The starting design is an antibody Fv that sits against a largely helical surface of its target, an Rrf2 family transcriptional regulator from Pseudomonadota. Nothing here was measured: every structure and outcome comes from a computational prediction.

Target sequence: MRLTAHTDYALRILLHVAVDPERLVSIAQVADAHAISRNHAMKVVNLLGNAGFLETVRGRNGGFRLGRPADQITLGEVVRLTEPNITPADCGNCLLQAACGLSAILRQAMSAFLAELDAHTLADAAAGTRLPFLLGVPS

Starting design: VH: QVQLVQSGAEVKKPGASVKVSCKASGYTFTSHHMHWVRQAPGQGLEWMGYIFPKDGSTKYNEKFRGKATMTSDTSASTAYMELSSLRSDDTAVYYCARQNISSEALDYWGQGTTVTVSS VL: DIVMTQSPSTLSASVGDRVTITCKASQDIYNRLAWYQQKPGKAPKLLISDATYLESGVPSRFSGSGSGTEFTLTISSLQPDDFATYFCQQYLKYPLTFGQGTKLEIK

Predicted starting complex, target first:
Amino acid sequence: MRLTAHTDYALRILLHVAVDPERLVSIAQVADAHAISRNHAMKVVNLLGNAGFLETVRGRNGGFRLGRPADQITLGEVVRLTEPNITPADCGNCLLQAACGLSAILRQAMSAFLAELDAHTLADAAAGTRLPFLLGVPS
Amino acid sequence: QVQLVQSGAEVKKPGASVKVSCKASGYTFTSHHMHWVRQAPGQGLEWMGYIFPKDGSTKYNEKFRGKATMTSDTSASTAYMELSSLRSDDTAVYYCARQNISSEALDYWGQGTTVTVSS
Amino acid sequence: DIVMTQSPSTLSASVGDRVTITCKASQDIYNRLAWYQQKPGKAPKLLISDATYLESGVPSRFSGSGSGTEFTLTISSLQPDDFATYFCQQYLKYPLTFGQGTKLEIK
């Protein structure tokens, strides 16, 4: 199973702002730091802002920062927001009725995957990263 | 088969409290958020909050913070919502509803519990 | 909070009619919209998630469309079983919010 680049970029941007939550960051800064195209970074920041994960500040020296405490943002809610096709198979629409037992097992596996992500926060992920060291932010 | 069975109707006086239960079956209880939604007589639906049974974490609509307390008992596969300091405007049907695995859409609902607050 | 506004509030129609219910969000919610059907004395039932995905067991005469701020639930050929109140609900941002409902009355 492979998560999309969109989800990867969203997680990187969220981790970036989580290490210094009060500091405003620009699109250019996160794009350069994480090797993301500026157009793609803008789309991700807009999505995260509309969903309340980021707070954006307009103006000449504006930018964005974390919009909710990092310990109140689960990895599961980010993945659900950014993954367009993270939907388990529906047994009622199963092409092979005899395979309903397999479909139920796959749904249970997906449930366990998302439940594990829901039990971990952005703060948990940030605590295990080298990002503060790489950005020169005191830990 | 996924099933949510709620406790029966309650009639309470102002100032009392009530604890509504929601027993889940047919799925892994700890893998899905359980939401609570209310519907006052003749009115629409209003989201109250959720509990995540895996770790007991909660999120409340600020309108109900201090009014509602959401808990769960994973050994009984049961979610609870307690309403404190009841007033007549707390009279409503209260639903539990399971969050869809991949979204926050509510894919299975309990039958509802009517709470009536009258003097 | 994201305000969800449905129209019309009440809709009267005959069996066989094509009916359309609309839902407007106060901000861009992308496709993070669900539709529910509620019959009198019963719990709501999820019909459509992600604006357009028809849930299992829901008749194919139901469809959802739209994205961004405007969304539509369509019943292509109204049946007697479709008498109910319909709600939209956004799940982009907490608190989750519902439209005020559309009561569909069969003539």

Numbering is sequential along each chain, not by an antibody scheme. Heavy-chain H33, F52 and K54 gather around the target's A115 to A119 stretch, while heavy-chain I101 and S102 reach toward target R80, I86, T87, S111 and L114. Light-chain Q27, Y30, L92 and K93 cover the patch formed by target L47, N50 and A51, and light-chain R32 meets target L81. Each design is compared with the parent sequence, meaning the best so far.

Problem: Is heavy-chain H33A/E104G predicted to impair binding to the target?

Solution: Yes, predicted binding is severely impaired. In the parent sequence, H33 of CDR-H1 rests against target D118, while E104 of CDR-H3 has no steady target contact. With both side chains cut back, the antibody cannot be placed reliably. A lost histidine contact or a looser loop could be responsible, but the two mutations cannot be judged separately.

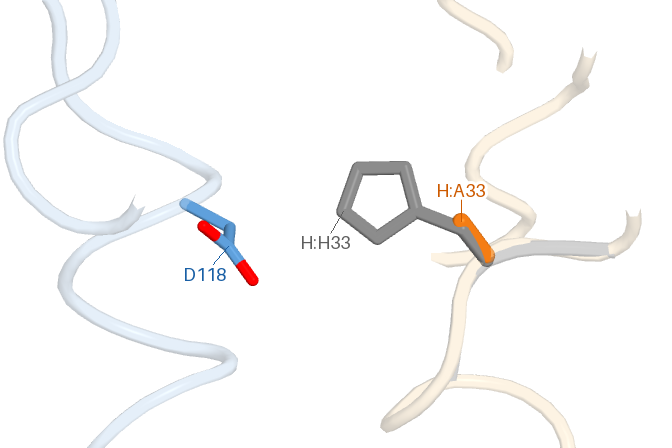
Heavy-chain H33A is overlaid on the parent pose near target D118, with the old side chain gray, the new one orange and target residues blue. Each close-up shows one of several predicted models, with close polar atoms joined by dashes; a bond that most other predictions lack is treated as absent in the text.

Problem: How does predicted affinity change with heavy-chain Q99Y?

Solution: It falls sharply. Q99, in CDR-H3, only grazes target R80, yet tyrosine here leaves no dependable model of the complex. So slight a contact does not explain the loss, though the ring may be too bulky for this position.

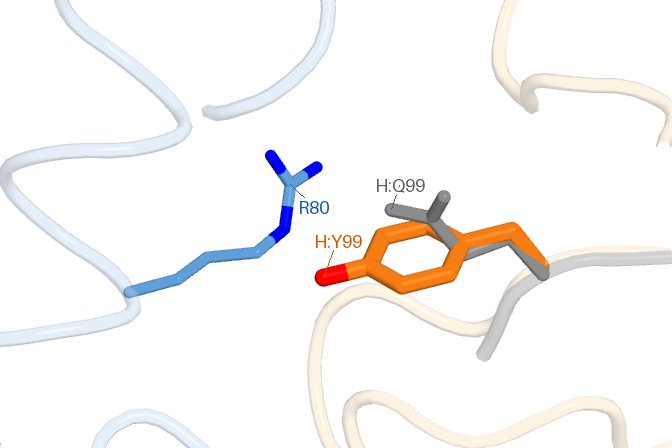
Heavy-chain Q99Y is overlaid on the parent pose beside target R80.

Problem: Is the heavy-chain S102F design expected to bind worse than the parent sequence?

Solution: No, it is expected to bind better. This CDR-H3 serine touches target I86 and hydrogen-bonds to its backbone and to T87. Phenylalanine gives up those bonds and nestles among target T87, P88, R107, M110, S111 and L114. Covering the nonpolar proline, methionine and leucine probably repays the loss. Elsewhere, heavy-chain I101 gains contact with target A115, and light-chain R32 loses its bond to the target L81 backbone. S102F is carried forward.

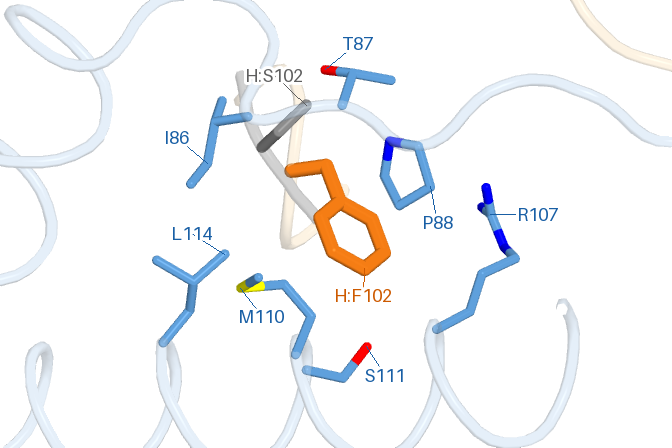
Heavy-chain S102F is shown with target I86, T87, P88, R107, M110, S111 and L114.

Problem: Can light-chain D28P be regarded as beneficial for modelled engagement of the target?

Solution: No, it is inconsequential in the model. Aspartate and proline both merely brush target N50 from CDR-L1, so this side chain seems to contribute little. The parent sequence keeps D28.

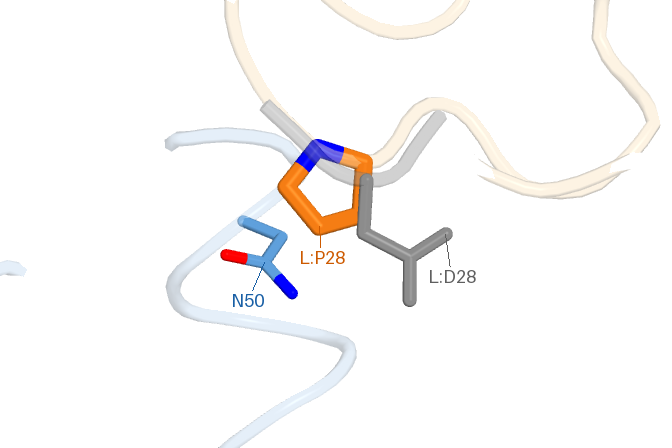
Light-chain D28P is shown beside target N50.

Problem: Does heavy-chain F102A impair predicted binding?

Solution: Yes, the predicted loss is large. The ring's close contacts with target T87, P88, R107, M110, S111 and L114 give way to glancing ones with R80, R107, S111 and L114. A methyl group presumably cannot fill the space. Heavy-chain E104 gains a salt bridge to target R80 and light-chain Y53 a hydrogen bond to target R107, but these do not compensate.

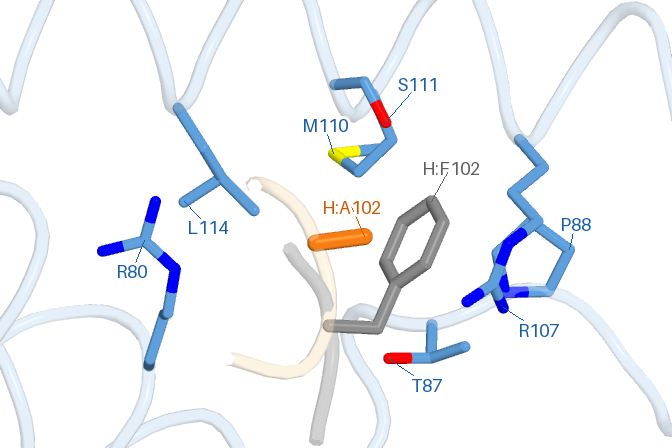
Heavy-chain F102A is shown with target R80, T87, P88, R107, M110, S111 and L114.

Problem: What happens to predicted affinity with light-chain L92R?

Solution: It drops steeply. L92, in CDR-L3, lies against target N50 and A51, whereas the arginine design finds no convincing placement. A long, charged side chain probably fits poorly where leucine meets the small, nonpolar alanine.

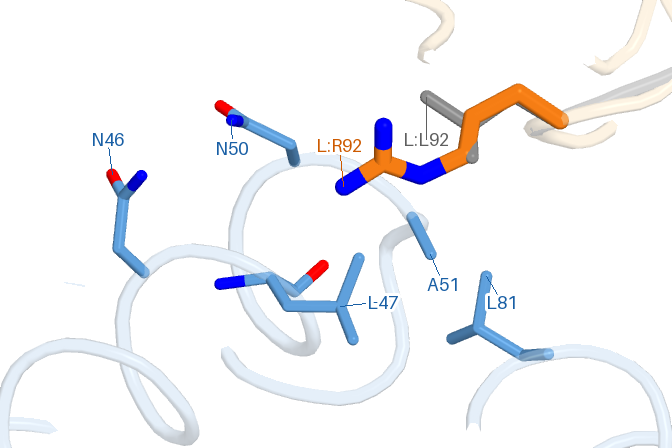
Light-chain L92R is overlaid on the parent pose near target N50 and A51.

Problem: Is the light-chain R32W design predicted to bind worse than the parent sequence?

Solution: Yes, far worse in the prediction. R32, in CDR-L1, hydrogen-bonds to the backbone of target R80 in the current parent sequence. With tryptophan, the arrangement of the complex becomes uncertain. A rigid indole likely cannot reproduce arginine's flexible reach to a backbone carbonyl.

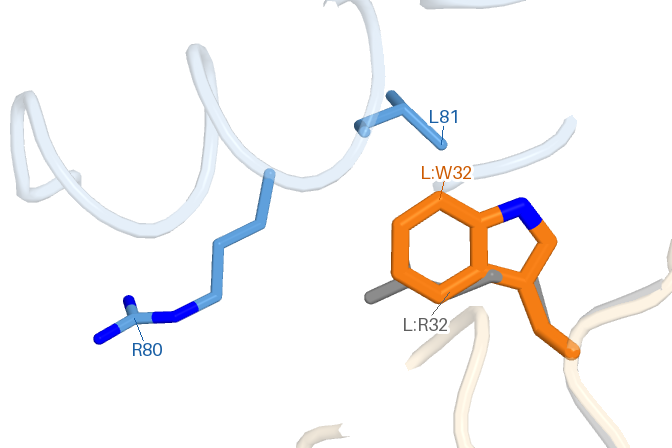
Light-chain R32W is overlaid on the parent pose near target R80 and L81.

Problem: Can light-chain L92V be considered beneficial for predicted engagement?

Solution: No, it is predicted to be detrimental. Leucine touches target N50 and A51, but the shorter valine reaches only A51. Light-chain R32 regains its bond to the target L81 backbone without making up the difference. Together with L92R, this suggests that the position needs both nonpolar character and sufficient length.

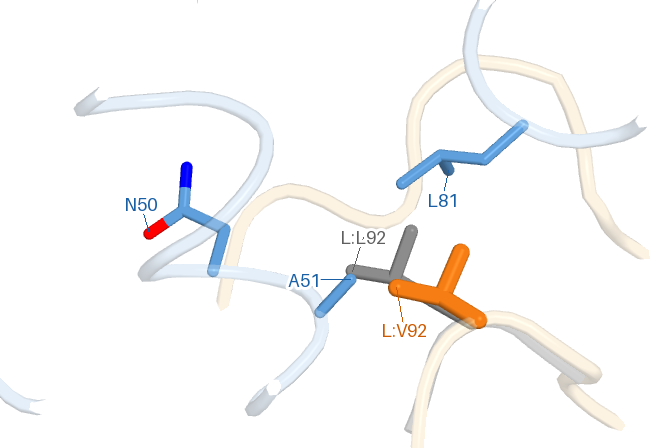
Light-chain L92V is shown with target N50, A51 and L81.

Problem: Is heavy-chain F102I expected to impair binding?

Solution: No, predicted binding is left intact. Isoleucine retains contact with target P88, R107, M110 and L114 while letting go of T87 and S111. Heavy-chain E104 gains a salt bridge to target R80, and heavy-chain I101 loses contact with target A115. Hydrophobic bulk thus appears to matter more than aromaticity. With no clear gain, F102 stays.

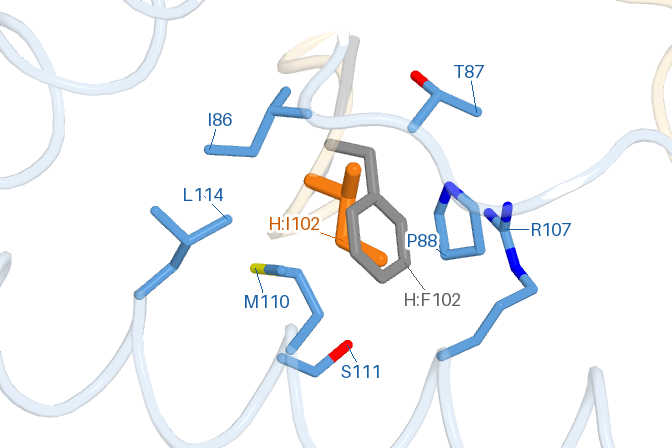
Heavy-chain F102I is shown with target T87, P88, R107, M110, S111 and L114.

Problem: What change in predicted affinity follows light-chain Y30I?

Solution: Predicted affinity falls. Y30, in CDR-L1, lies across target L47 and N50 and hydrogen-bonds to N50. Isoleucine keeps only the L47 contact, probably because it has neither the reach nor a polar group to engage the asparagine.

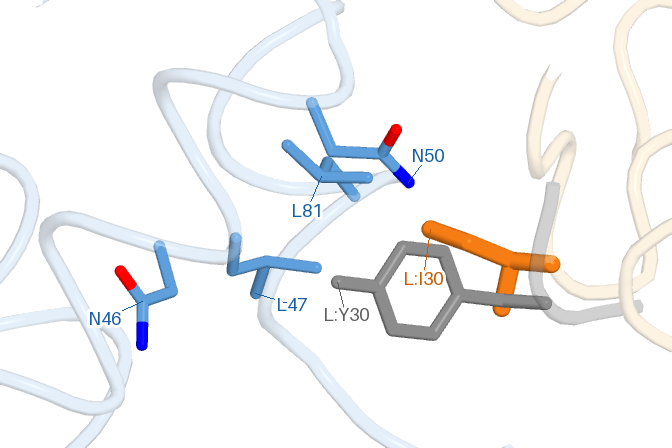
Light-chain Y30I is shown with target N46, L47, N50 and L81.

Problem: Is the heavy-chain I101Q design predicted to bind worse than the parent sequence?

Solution: No, it is predicted to bind better. This CDR-H3 isoleucine leans on target S111, L114 and A115, and its backbone hydrogen-bonds to target R80. Glutamine preserves all but the A115 contact and adds a hydrogen bond to the S111 backbone. Its methylenes seem to supply enough packing while its amide finds a polar partner. I101Q joins the parent sequence.

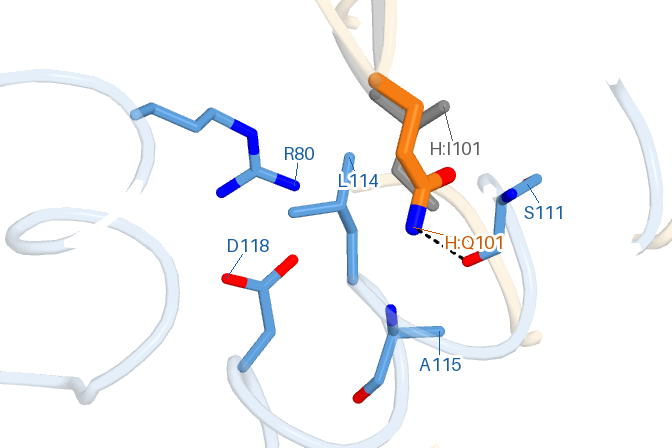
Heavy-chain I101Q is shown with target R80, S111, L114 and A115.

Problem: Can heavy-chain S57R be regarded as beneficial for modelled engagement?

Solution: Yes, it is beneficial in the model. S57, in CDR-H2, makes no lasting contact with the target, whereas arginine hydrogen-bonds to the backbone of target D118. The longer side chain apparently spans a gap that serine cannot. Heavy-chain K54 meanwhile loses touch with target A115. S57R is carried forward.

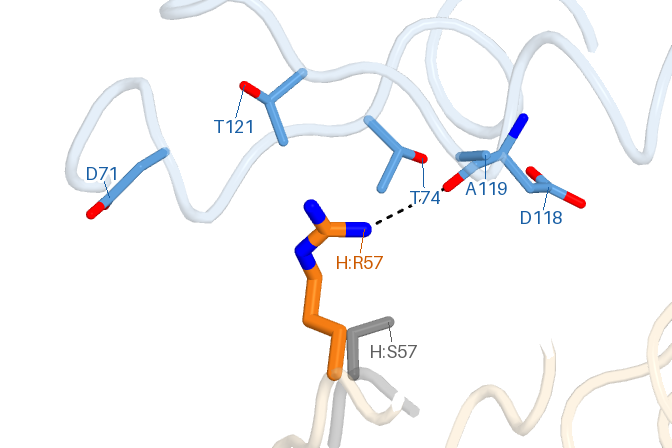
Heavy-chain S57R is shown with target T74, D118, A119 and T121.

Problem: Does heavy-chain S31D/D55K impair predicted binding?

Solution: No, it improves predicted binding. In CDR-H1, S31 only skims target A115, while aspartate settles against it. In CDR-H2, D55 grazes target D118 and A119, while lysine rests on A119. Heavy-chain K54 gives up its contact with target A119 and its salt bridge to E116. Replacing a negative charge near the acidic D118 may help, but neither mutation can be credited alone. Both are kept.

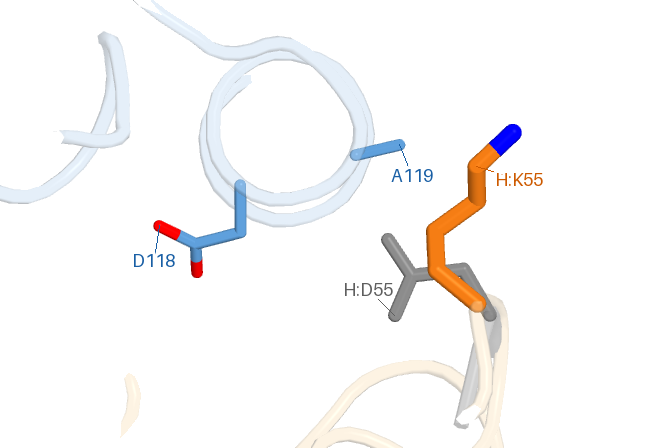
Heavy-chain D55K is shown beside target D118 and A119.

Problem: How does predicted affinity respond to light-chain Y30D?

Solution: Predicted affinity declines. Tyrosine touches target L47 and hydrogen-bonds to N50, but aspartate holds on to neither. As with Y30I, the likely lesson is that this position needs a long, largely nonpolar side chain with a polar tip.

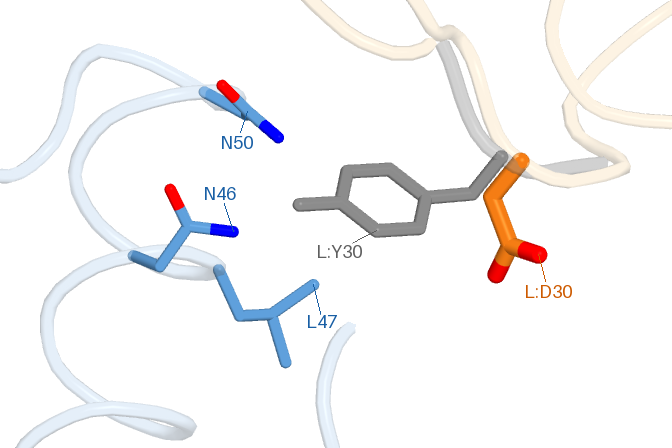
Light-chain Y30D is shown with target N46, L47 and N50.

Problem: Is heavy-chain F102A, made in the current parent sequence, expected to worsen binding?

Solution: Yes, predicted binding is worse. The snug fit against target T87, P88, R107, M110, S111 and L114 dwindles to faint contacts with R80, I86, T87, P88 and L114. The gains at other positions do not appear to remove the need for bulk here.

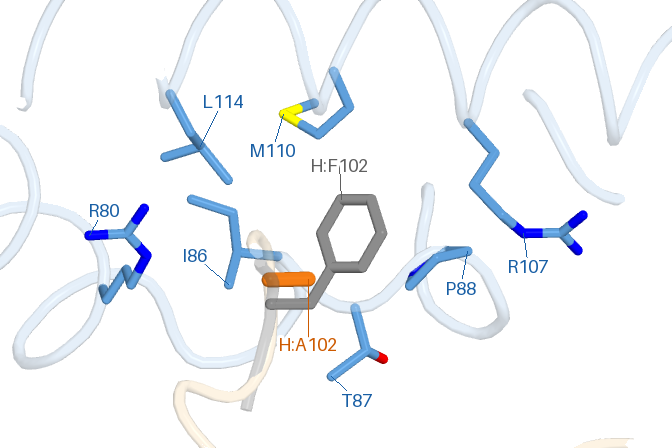
Heavy-chain F102A is shown with target R80, I86, T87, P88, R107, M110 and L114.

Problem: Can heavy-chain R57Y be considered beneficial for predicted engagement?

Solution: No, it is predicted to be inconsequential. Arginine now touches target T74 as well as bonding to the D118 backbone. Tyrosine lies against target T74, A119 and T121 and bonds to the A119 backbone instead, while light-chain R32 loses its bond to the target R80 backbone. Reach and a hydrogen-bonding tip seem to matter more than charge. R57 stays.

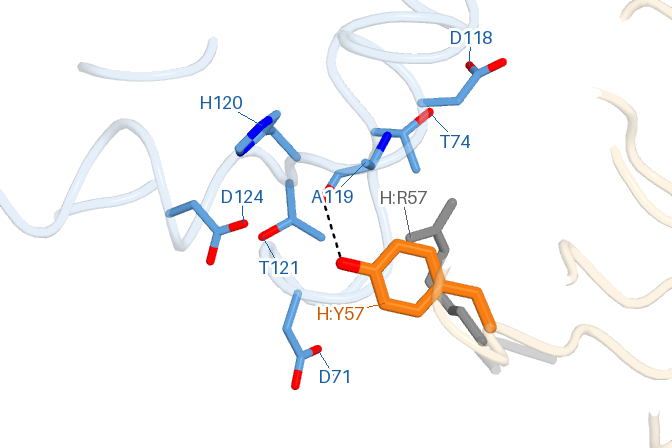
Heavy-chain R57Y is shown with target T74, D118, A119 and T121.

The best design overall carries heavy-chain S31D/D55K/S57R/I101Q/S102F and an unchanged light chain. It is predicted to bind far better than the starting design, and its interface is modelled with confidence.

Final design: VH: QVQLVQSGAEVKKPGASVKVSCKASGYTFTDHHMHWVRQAPGQGLEWMGYIFPKKGRTKYNEKFRGKATMTSDTSASTAYMELSSLRSDDTAVYYCARQNQFSEALDYWGQGTTVTVSS VL: DIVMTQSPSTLSASVGDRVTITCKASQDIYNRLAWYQQKPGKAPKLLISDATYLESGVPSRFSGSGSGTEFTLTISSLQPDDFATYFCQQYLKYPLTFGQGTKLEIK

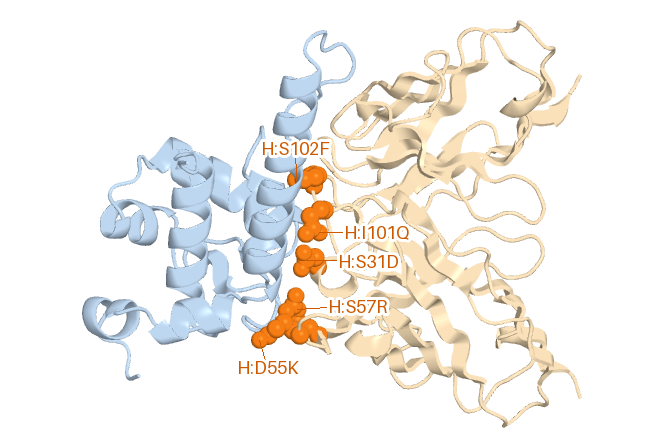
The final complex is shown with the target pale blue, the antibody pale orange and side chains that differ from the start as orange spheres.

For this target, the predictions favor a bulky hydrophobic residue at heavy-chain 102, facing target P88, M110 and L114, with a glutamine at 101 that both packs and hydrogen-bonds to target S111. Around target A115 to A119, they favor a long hydrogen-bonding side chain at heavy-chain 57, along with heavy-chain D31 and K55 as a pair. On the light chain, they favor Y30 and L92 over target L47, N50 and A51, and R32 reaching the backbone of target R80 and L81. They argue against small residues at heavy-chain 102, shorter ones at light-chain 30 or 92, arginine at light-chain 92, large rings at heavy-chain 99 or light-chain 32, and trimming heavy-chain H33 and E104 together.